Residue Swaps in a Nanobody Facing an HMA Domain-Containing Protein

The target is an HMA domain-containing protein from Kiritimatiellota, and the binder is a nanobody; residues are numbered sequentially along each chain.

Target sequence: MKKQLLYSIFLVAALLSAACHRNDIRTETFQIEQLRSDEGVQLIAKALKTLPGIQEIRPNLETHTLTVVFNGRMLYLKNIEYTIVHAGFSLPYWPAPDEAKASLPEELQ

Starting binder sequence: QVQLVESGGGLVQAEGSLRLSCLVSGDSDNFIMMGWYRQAPGKQREFVARILSDGDIKYADSVRGRFTISKDNSKKTLYLQMGSLQPEDTAVYYCRLLVLRDYWGQGTQVTVSS

Every structure and every binding outcome described here is computed by a model, and none of it is a laboratory finding.

1. Take the starting design as our first template. In the binder's second binding loop, CDR2, we swap Asp54 to Thr, and in its third, CDR3, we swap Leu98 to Ile. Does this candidate give the target a stronger partner than the template? Result: No, a weaker partner is predicted, and the template stays. There, Asp54 only grazes the target's Pro59 and Asn60, while Leu98 lies against the target's Gln42. The candidate yields no dependable modelled pose, so its new contacts can't be read. Ile branches differently from Leu and may fit less well beside Gln42, but with two swaps made together the blame can't be assigned.

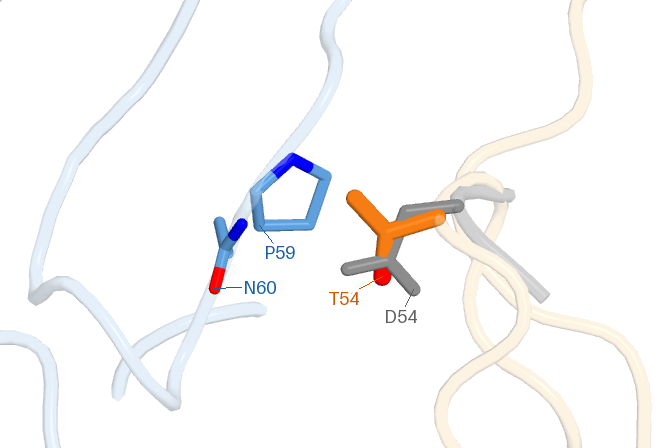
Asp54 to Thr, with the old side chain in gray, the new one in orange, and the target's Pro59 and Asn60 in blue. Dashes in these pictures mark polar contacts in a single prediction; the text follows the consensus of the predictions, so the two can differ.

2. Now Asn30 to His, in the first binding loop, CDR1, together with Arg96 to Tyr in CDR3. Is this pair an upgrade over the template? Result: Yes, a large upgrade is predicted, and both swaps are carried forward into a new template. Asn30 packs against the target's Glu56; His30 keeps that packing and adds a hydrogen bond to the same residue. At position 96, Arg and Tyr each hydrogen-bond to the target's Gln42. A plausible reason is that His, which can hydrogen-bond and sometimes carries positive charge, suits an acidic neighbor. The gain belongs to the pair, since neither swap is tested alone.

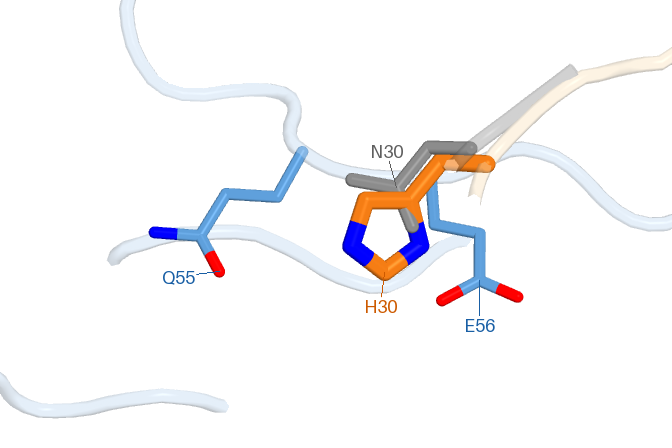
Asn30 to His, shown with the target's Gln55 and Glu56.

3. Stay in CDR2 and make two swaps, Arg50 to Glu and Ser53 to Leu. Keep, cut, or indifferent? Result: Cut; binding is predicted to worsen greatly, and the template is unchanged. Arg50 packs on the target's Asp38 and forms a salt bridge with it, a pairing of opposite charges. Ser53 makes only light contact with the target's Ile57, Arg58 and Pro59. The candidate has no trustworthy pose to compare. Glu would set a negative charge against the negative Asp38, so repulsion is a likely part of the loss, though Leu53 may contribute too.

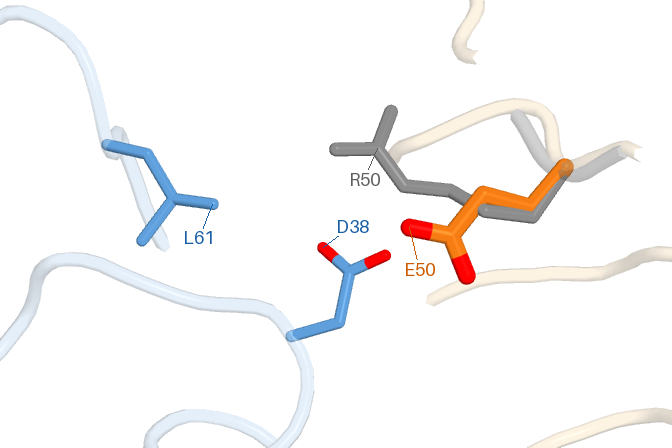
Arg50 to Glu, with the variant laid onto the earlier design's pose, near the target's Asp38 and Leu61.

4. Here is a single swap in CDR1: Ile32 to Asn. Is it bad news for binding? Result: Yes, binding is predicted to suffer badly, and Ile32 stays in the template. Ile32 packs on the target's Ile57 and Pro59, whereas Asn32 keeps only Ile57. Elsewhere the binder's Leu100 gains packing on the target's Lys49, and the binder's Asp56 moves close to the target's Glu62, two like charges. The likely reason is that a polar amide is a poor substitute for a greasy side chain against Ile57 and Pro59.

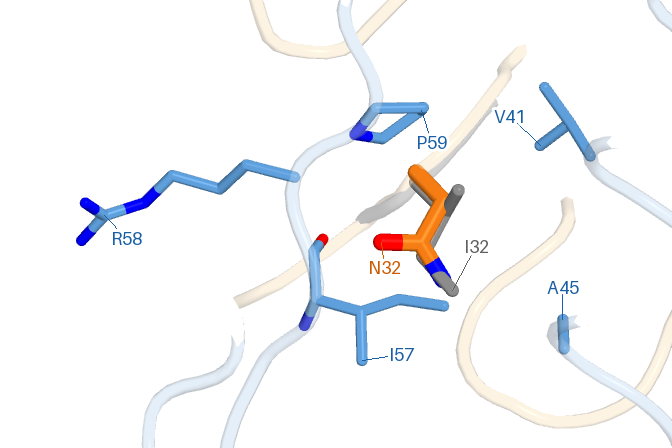
Ile32 to Asn, shown with the target's Val41, Ala45, Ile57, Arg58 and Pro59.

5. In CDR3, swap Tyr96 to Asp and Leu100 to Ile. Is this candidate better, worse, or the same as the template? Result: Much worse, by prediction, so neither swap is kept. In the template, Tyr96 hydrogen-bonds to the target's Gln42 and Leu100 packs on the target's Ile54 and Ile57. The model finds no reliable placement for the candidate, so we can't follow either contact. Asp is smaller than Tyr and has no aromatic ring, which may cost contact around Gln42, but the two swaps remain entangled.

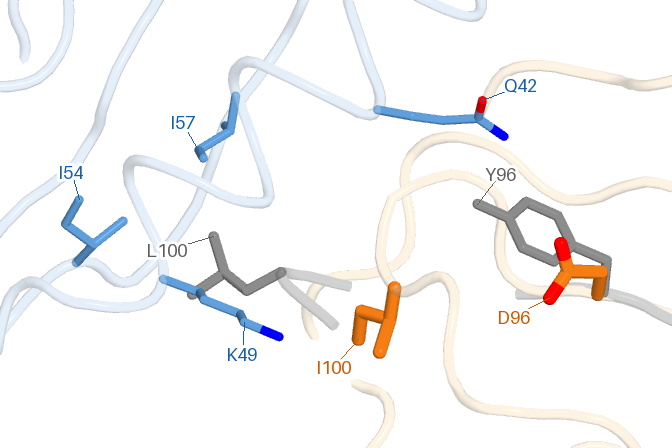
Tyr96 to Asp and Leu100 to Ile, with the variant laid onto the earlier design's pose, near the target's Gln42, Lys49, Ile54 and Ile57.

6. Return to position 54 in CDR2, this time with Asp54 to Asn alone. Is the result a stronger partner for the target? Result: Yes, a stronger partner is predicted, by a plain margin, and Asn54 joins the template. The direct contacts hardly explain it: Asp54 and Asn54 both touch the target's Pro59 and Asn60 only lightly. The binder's Asp56 even sits close to the target's Glu62, where like charges should repel. One possible reason is that Asn removes a negative charge from a loop facing that acidic residue.

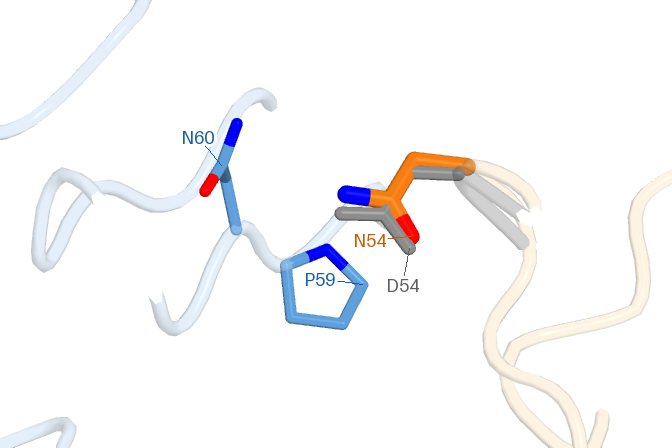
Asp54 to Asn, shown with the target's Pro59 and Asn60.

7. Back to CDR1 for Ile32 to Tyr. Is it an upgrade over the template? Result: No, it is predicted to be a severe downgrade, and Ile32 remains. Ile32's packing on the target's Ile57 and Pro59 is the contact at stake, but the candidate has no pose solid enough to show what replaces it. Tyr is much larger than Ile and carries a hydroxyl, so it probably doesn't fit the space that Ile fills.

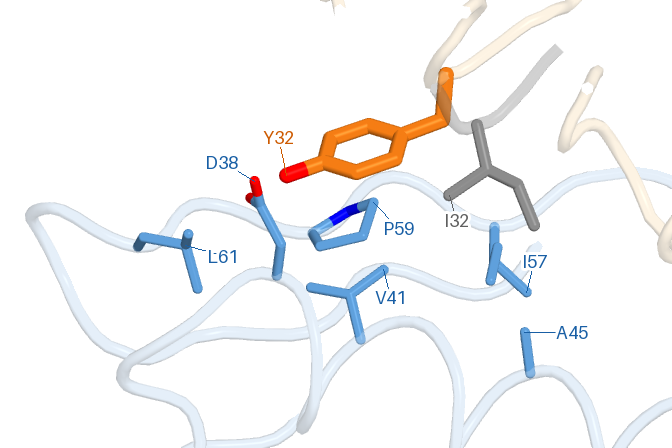
Ile32 to Tyr, shown with the target's Asp38, Val41, Ala45, Ile57, Pro59 and Leu61.

8. What is your call on Arg50 to His in CDR2: keep, cut, or indifferent? Result: Cut; binding is predicted to worsen, and Arg50 stays. Arg50 packs on the target's Asp38 and forms a salt bridge with it. His50 only brushes Asp38 and the target's Leu61. There is compensation nearby: the binder's Met33 packs on the target's Gln42, its Tyr37 hydrogen-bonds to Asp38, its Phe47 packs on Asp38, and its Asp56 no longer crowds the target's Glu62. That doesn't rescue the prediction, perhaps because His is shorter than Arg and less reliably charged.

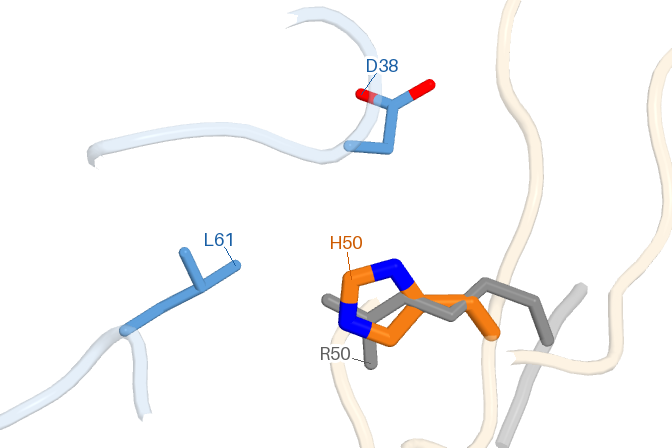
Arg50 to His, shown with the target's Asp38 and Leu61.

9. Try two swaps in CDR3, Tyr96 to Arg and Leu100 to Phe. Bad news for binding? Result: Yes, binding is predicted to fall sharply, and the template holds. Yet the main contacts survive. Arg96 still hydrogen-bonds to the target's Gln42, and Phe100 packs on the target's Lys49, Ile54 and Ile57 just as Leu100 does. What changes is nearby: the binder's Leu98 loses the target's Ala45, and the binder's Arg101 comes close to Lys49. Those like charges may repel, but the contacts don't fully account for so large a drop.

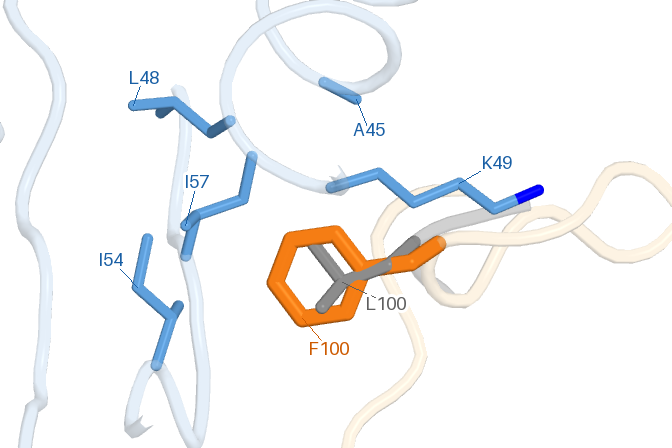
Leu100 to Phe, shown with the target's Ala45, Leu48, Lys49, Ile54 and Ile57.

10. Now Met33 to Ile in CDR1 with Gly55 to Asp in CDR2. Better, worse, or the same as the template? Result: Worse, by prediction, so both swaps are dropped. Met33 packs on the target's Asp38 and Val41, while Ile33 reaches only Val41. Position 55 has no steady contact with the target before or after. The binder's Leu98 also loses the target's Ala45. Ile is shorter than the long, flexible Met, which could explain the lost contact with Asp38, though the added charge at position 55 isn't ruled out as a cause.

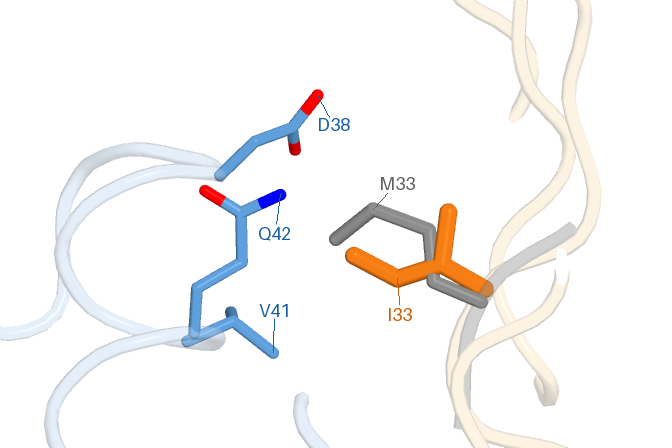
Met33 to Ile, shown with the target's Asp38, Val41 and Gln42.

11. Suppose we swap His30 to Asn and Tyr96 to Arg, putting back the starting residues at both positions. Does the target gain a stronger partner? Result: No, a far weaker one is predicted, and His30 and Tyr96 stay. Asn30 still packs on the target's Glu56 but loses the hydrogen bond that His30 makes there. Arg96 keeps a hydrogen bond to the target's Gln42, and the binder's Leu98 lets go of the target's Ala45. The missing bond to Glu56 is a reasonable suspect, but the two positions again move together.

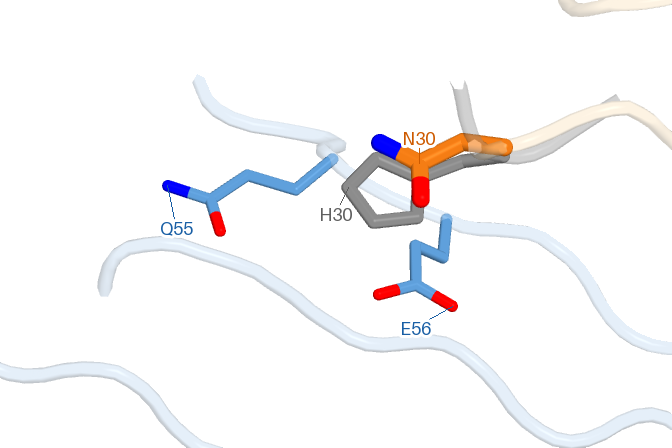
His30 to Asn, shown with the target's Gln55 and Glu56.

12. Next, Leu98 to Pro, alone in CDR3. Is it an upgrade? Result: No, a downgrade is predicted, and Leu98 stays. Leu98 packs on the target's Gln42 and Ala45; Pro98 keeps only Gln42. The disturbance spreads, as the binder's Tyr96 loses its hydrogen bond to Gln42 and its Leu100 loses the target's Ile54. In return, the backbone of His30 hydrogen-bonds to the target's Lys49, Ile32 packs on the target's Val41 and Ala45, and Asp56 moves away from the target's Glu62. Pro is rigid, so it probably reshapes the loop at the expense of its neighbors.

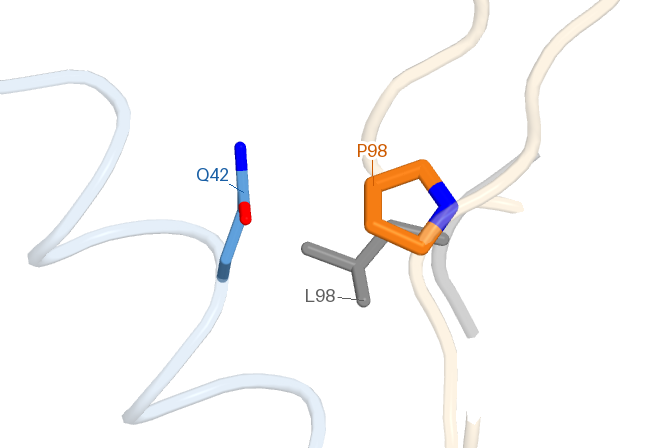
Leu98 to Pro, with the old binder laid onto the new pose, near the target's Gln42.

13. A small change in CDR2: Ser53 to Ala. Keep, cut, or indifferent? Result: Cut; binding is predicted to worsen, and Ser53 remains. Ser53 lightly touches the target's Ile57, Arg58 and Pro59, whereas Ala53 packs on Arg58. On contacts alone this looks no poorer, so they don't explain the result. Ala does lack the polar hydroxyl of Ser, which may matter here.

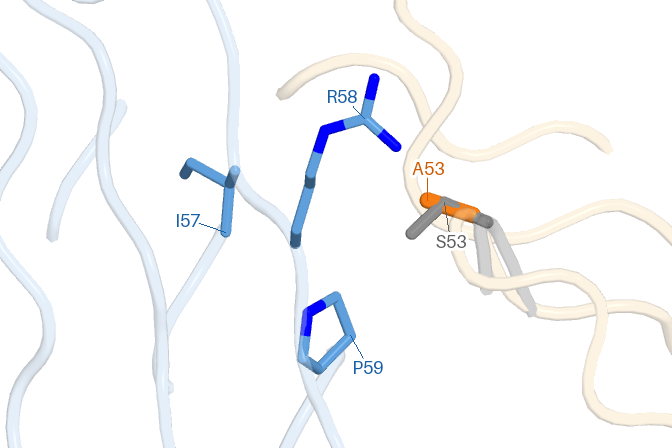
Ser53 to Ala, shown with the target's Ile57, Arg58 and Pro59.

14. Combine His30 to Arg in CDR1 with Arg50 to His in CDR2. Is that bad news? Result: Yes, a heavy loss of binding is predicted, and the template is untouched. Arg30 still packs on the target's Glu56 but without the hydrogen bond, and His50 packs on the target's Asp38 without the salt bridge. The binder's Met33, Tyr37 and Phe47 pick up the same extra contacts with Gln42 and Asp38 as in candidate 8. There, His50 alone brings a smaller predicted loss against this same template, so Arg30 probably adds harm of its own.

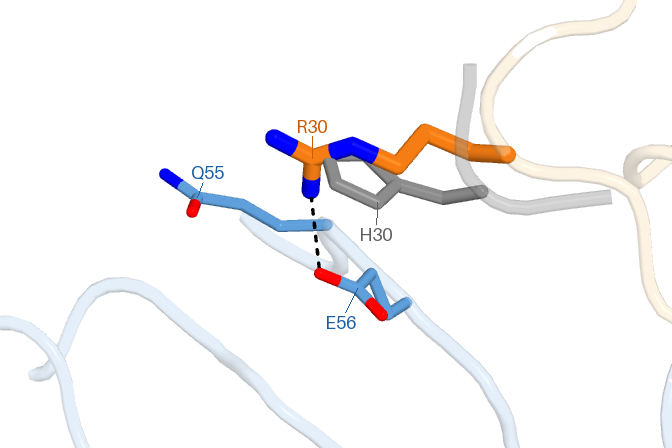
His30 to Arg, shown with the target's Gln55 and Glu56.

15. Swap Leu52 to Tyr in CDR2 and Tyr96 to Phe in CDR3. Better, worse, or the same? Result: Much worse, by prediction, and neither swap is kept. Leu52 packs on the target's Leu61, and Tyr96 hydrogen-bonds to the target's Gln42. The candidate's pose is too uncertain to show any replacement contacts. Phe has no hydroxyl, so its side chain can't make the hydrogen bond that Tyr can, but the bulkier Tyr52 could be equally responsible.

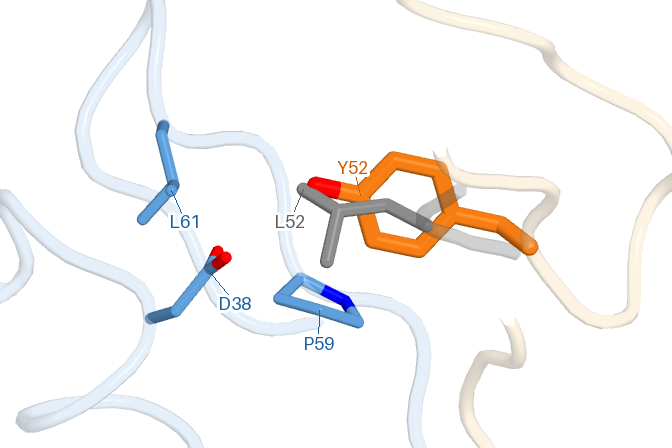
Leu52 to Tyr, shown with the target's Asp38, Pro59 and Leu61.

16. Consider Asp56 to Ser in CDR2 with Val99 to Leu in CDR3. Does this make a stronger partner than the template? Result: Yes, a stronger one is predicted, by a plain margin, and both swaps are carried forward. Asp56 sits near the target's Glu62, negative beside negative; Ser56 touches Glu62 lightly and has no charge. Position 99 has no steady contact with the target in either version. Relief of repulsion at Glu62 is the likeliest reason, though a share for Leu99 can't be excluded.

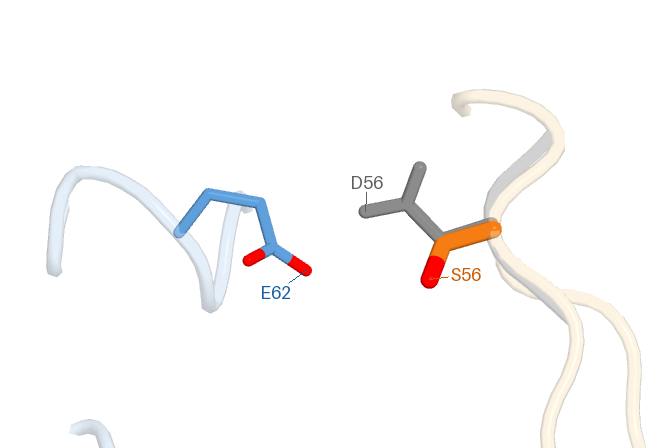
Asp56 to Ser, shown with the target's Glu62.

This last template is the best design overall, predicted to bind far better than the starting one. It carries His30, Asn54, Ser56, Tyr96 and Leu99.

Final binder sequence: QVQLVESGGGLVQAEGSLRLSCLVSGDSDHFIMMGWYRQAPGKQREFVARILSNGSIKYADSVRGRFTISKDNSKKTLYLQMGSLQPEDTAVYYCYLLLLRDYWGQGTQVTVSS

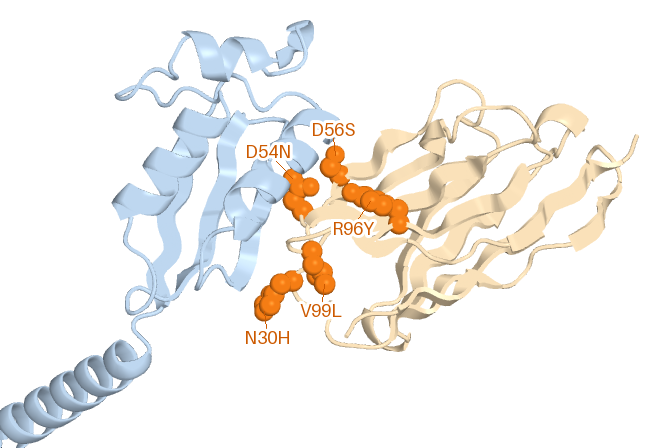
The whole final complex, with the target in pale blue, the binder in pale orange, and the side chains that differ from the start as orange spheres.

So what does this target want from a binder? The predictions favor a greasy center flanked by well-placed polar and charged groups. Position 32 gives the clearest lesson: keep Ile against the target's Ile57 and Pro59, since polar Asn and bulky Tyr each fail badly alone. At position 50, keep a long, positive Arg for Asp38; His alone is predicted to be worse, and Glu fares very badly in a pair.

His at position 30, beside Glu56, and Tyr at position 96, beside Gln42, are favored, but only through paired swaps, so their separate shares stay open. Leu98 is best left alone: Pro weakens predicted binding by itself, and Ile does so in a pair. Met33, Leu52 and Leu100 also carry packing contacts, with Val41, Leu61 and the Ile54 and Ile57 pair among their partners. Every replacement tried there loses, always alongside another swap.

Around the target's Glu62, the predictions favor shedding negative charge from the binder. Asn54 helps alone, and Ser56 helps together with Leu99. Ser53 is worth keeping even though its contacts don't say why. Above all, avoid acidic side chains facing Asp38 or Glu62, and don't assume that a preserved contact means preserved binding: Arg96 keeps its hydrogen bond to Gln42 in two candidates that are predicted to do far worse.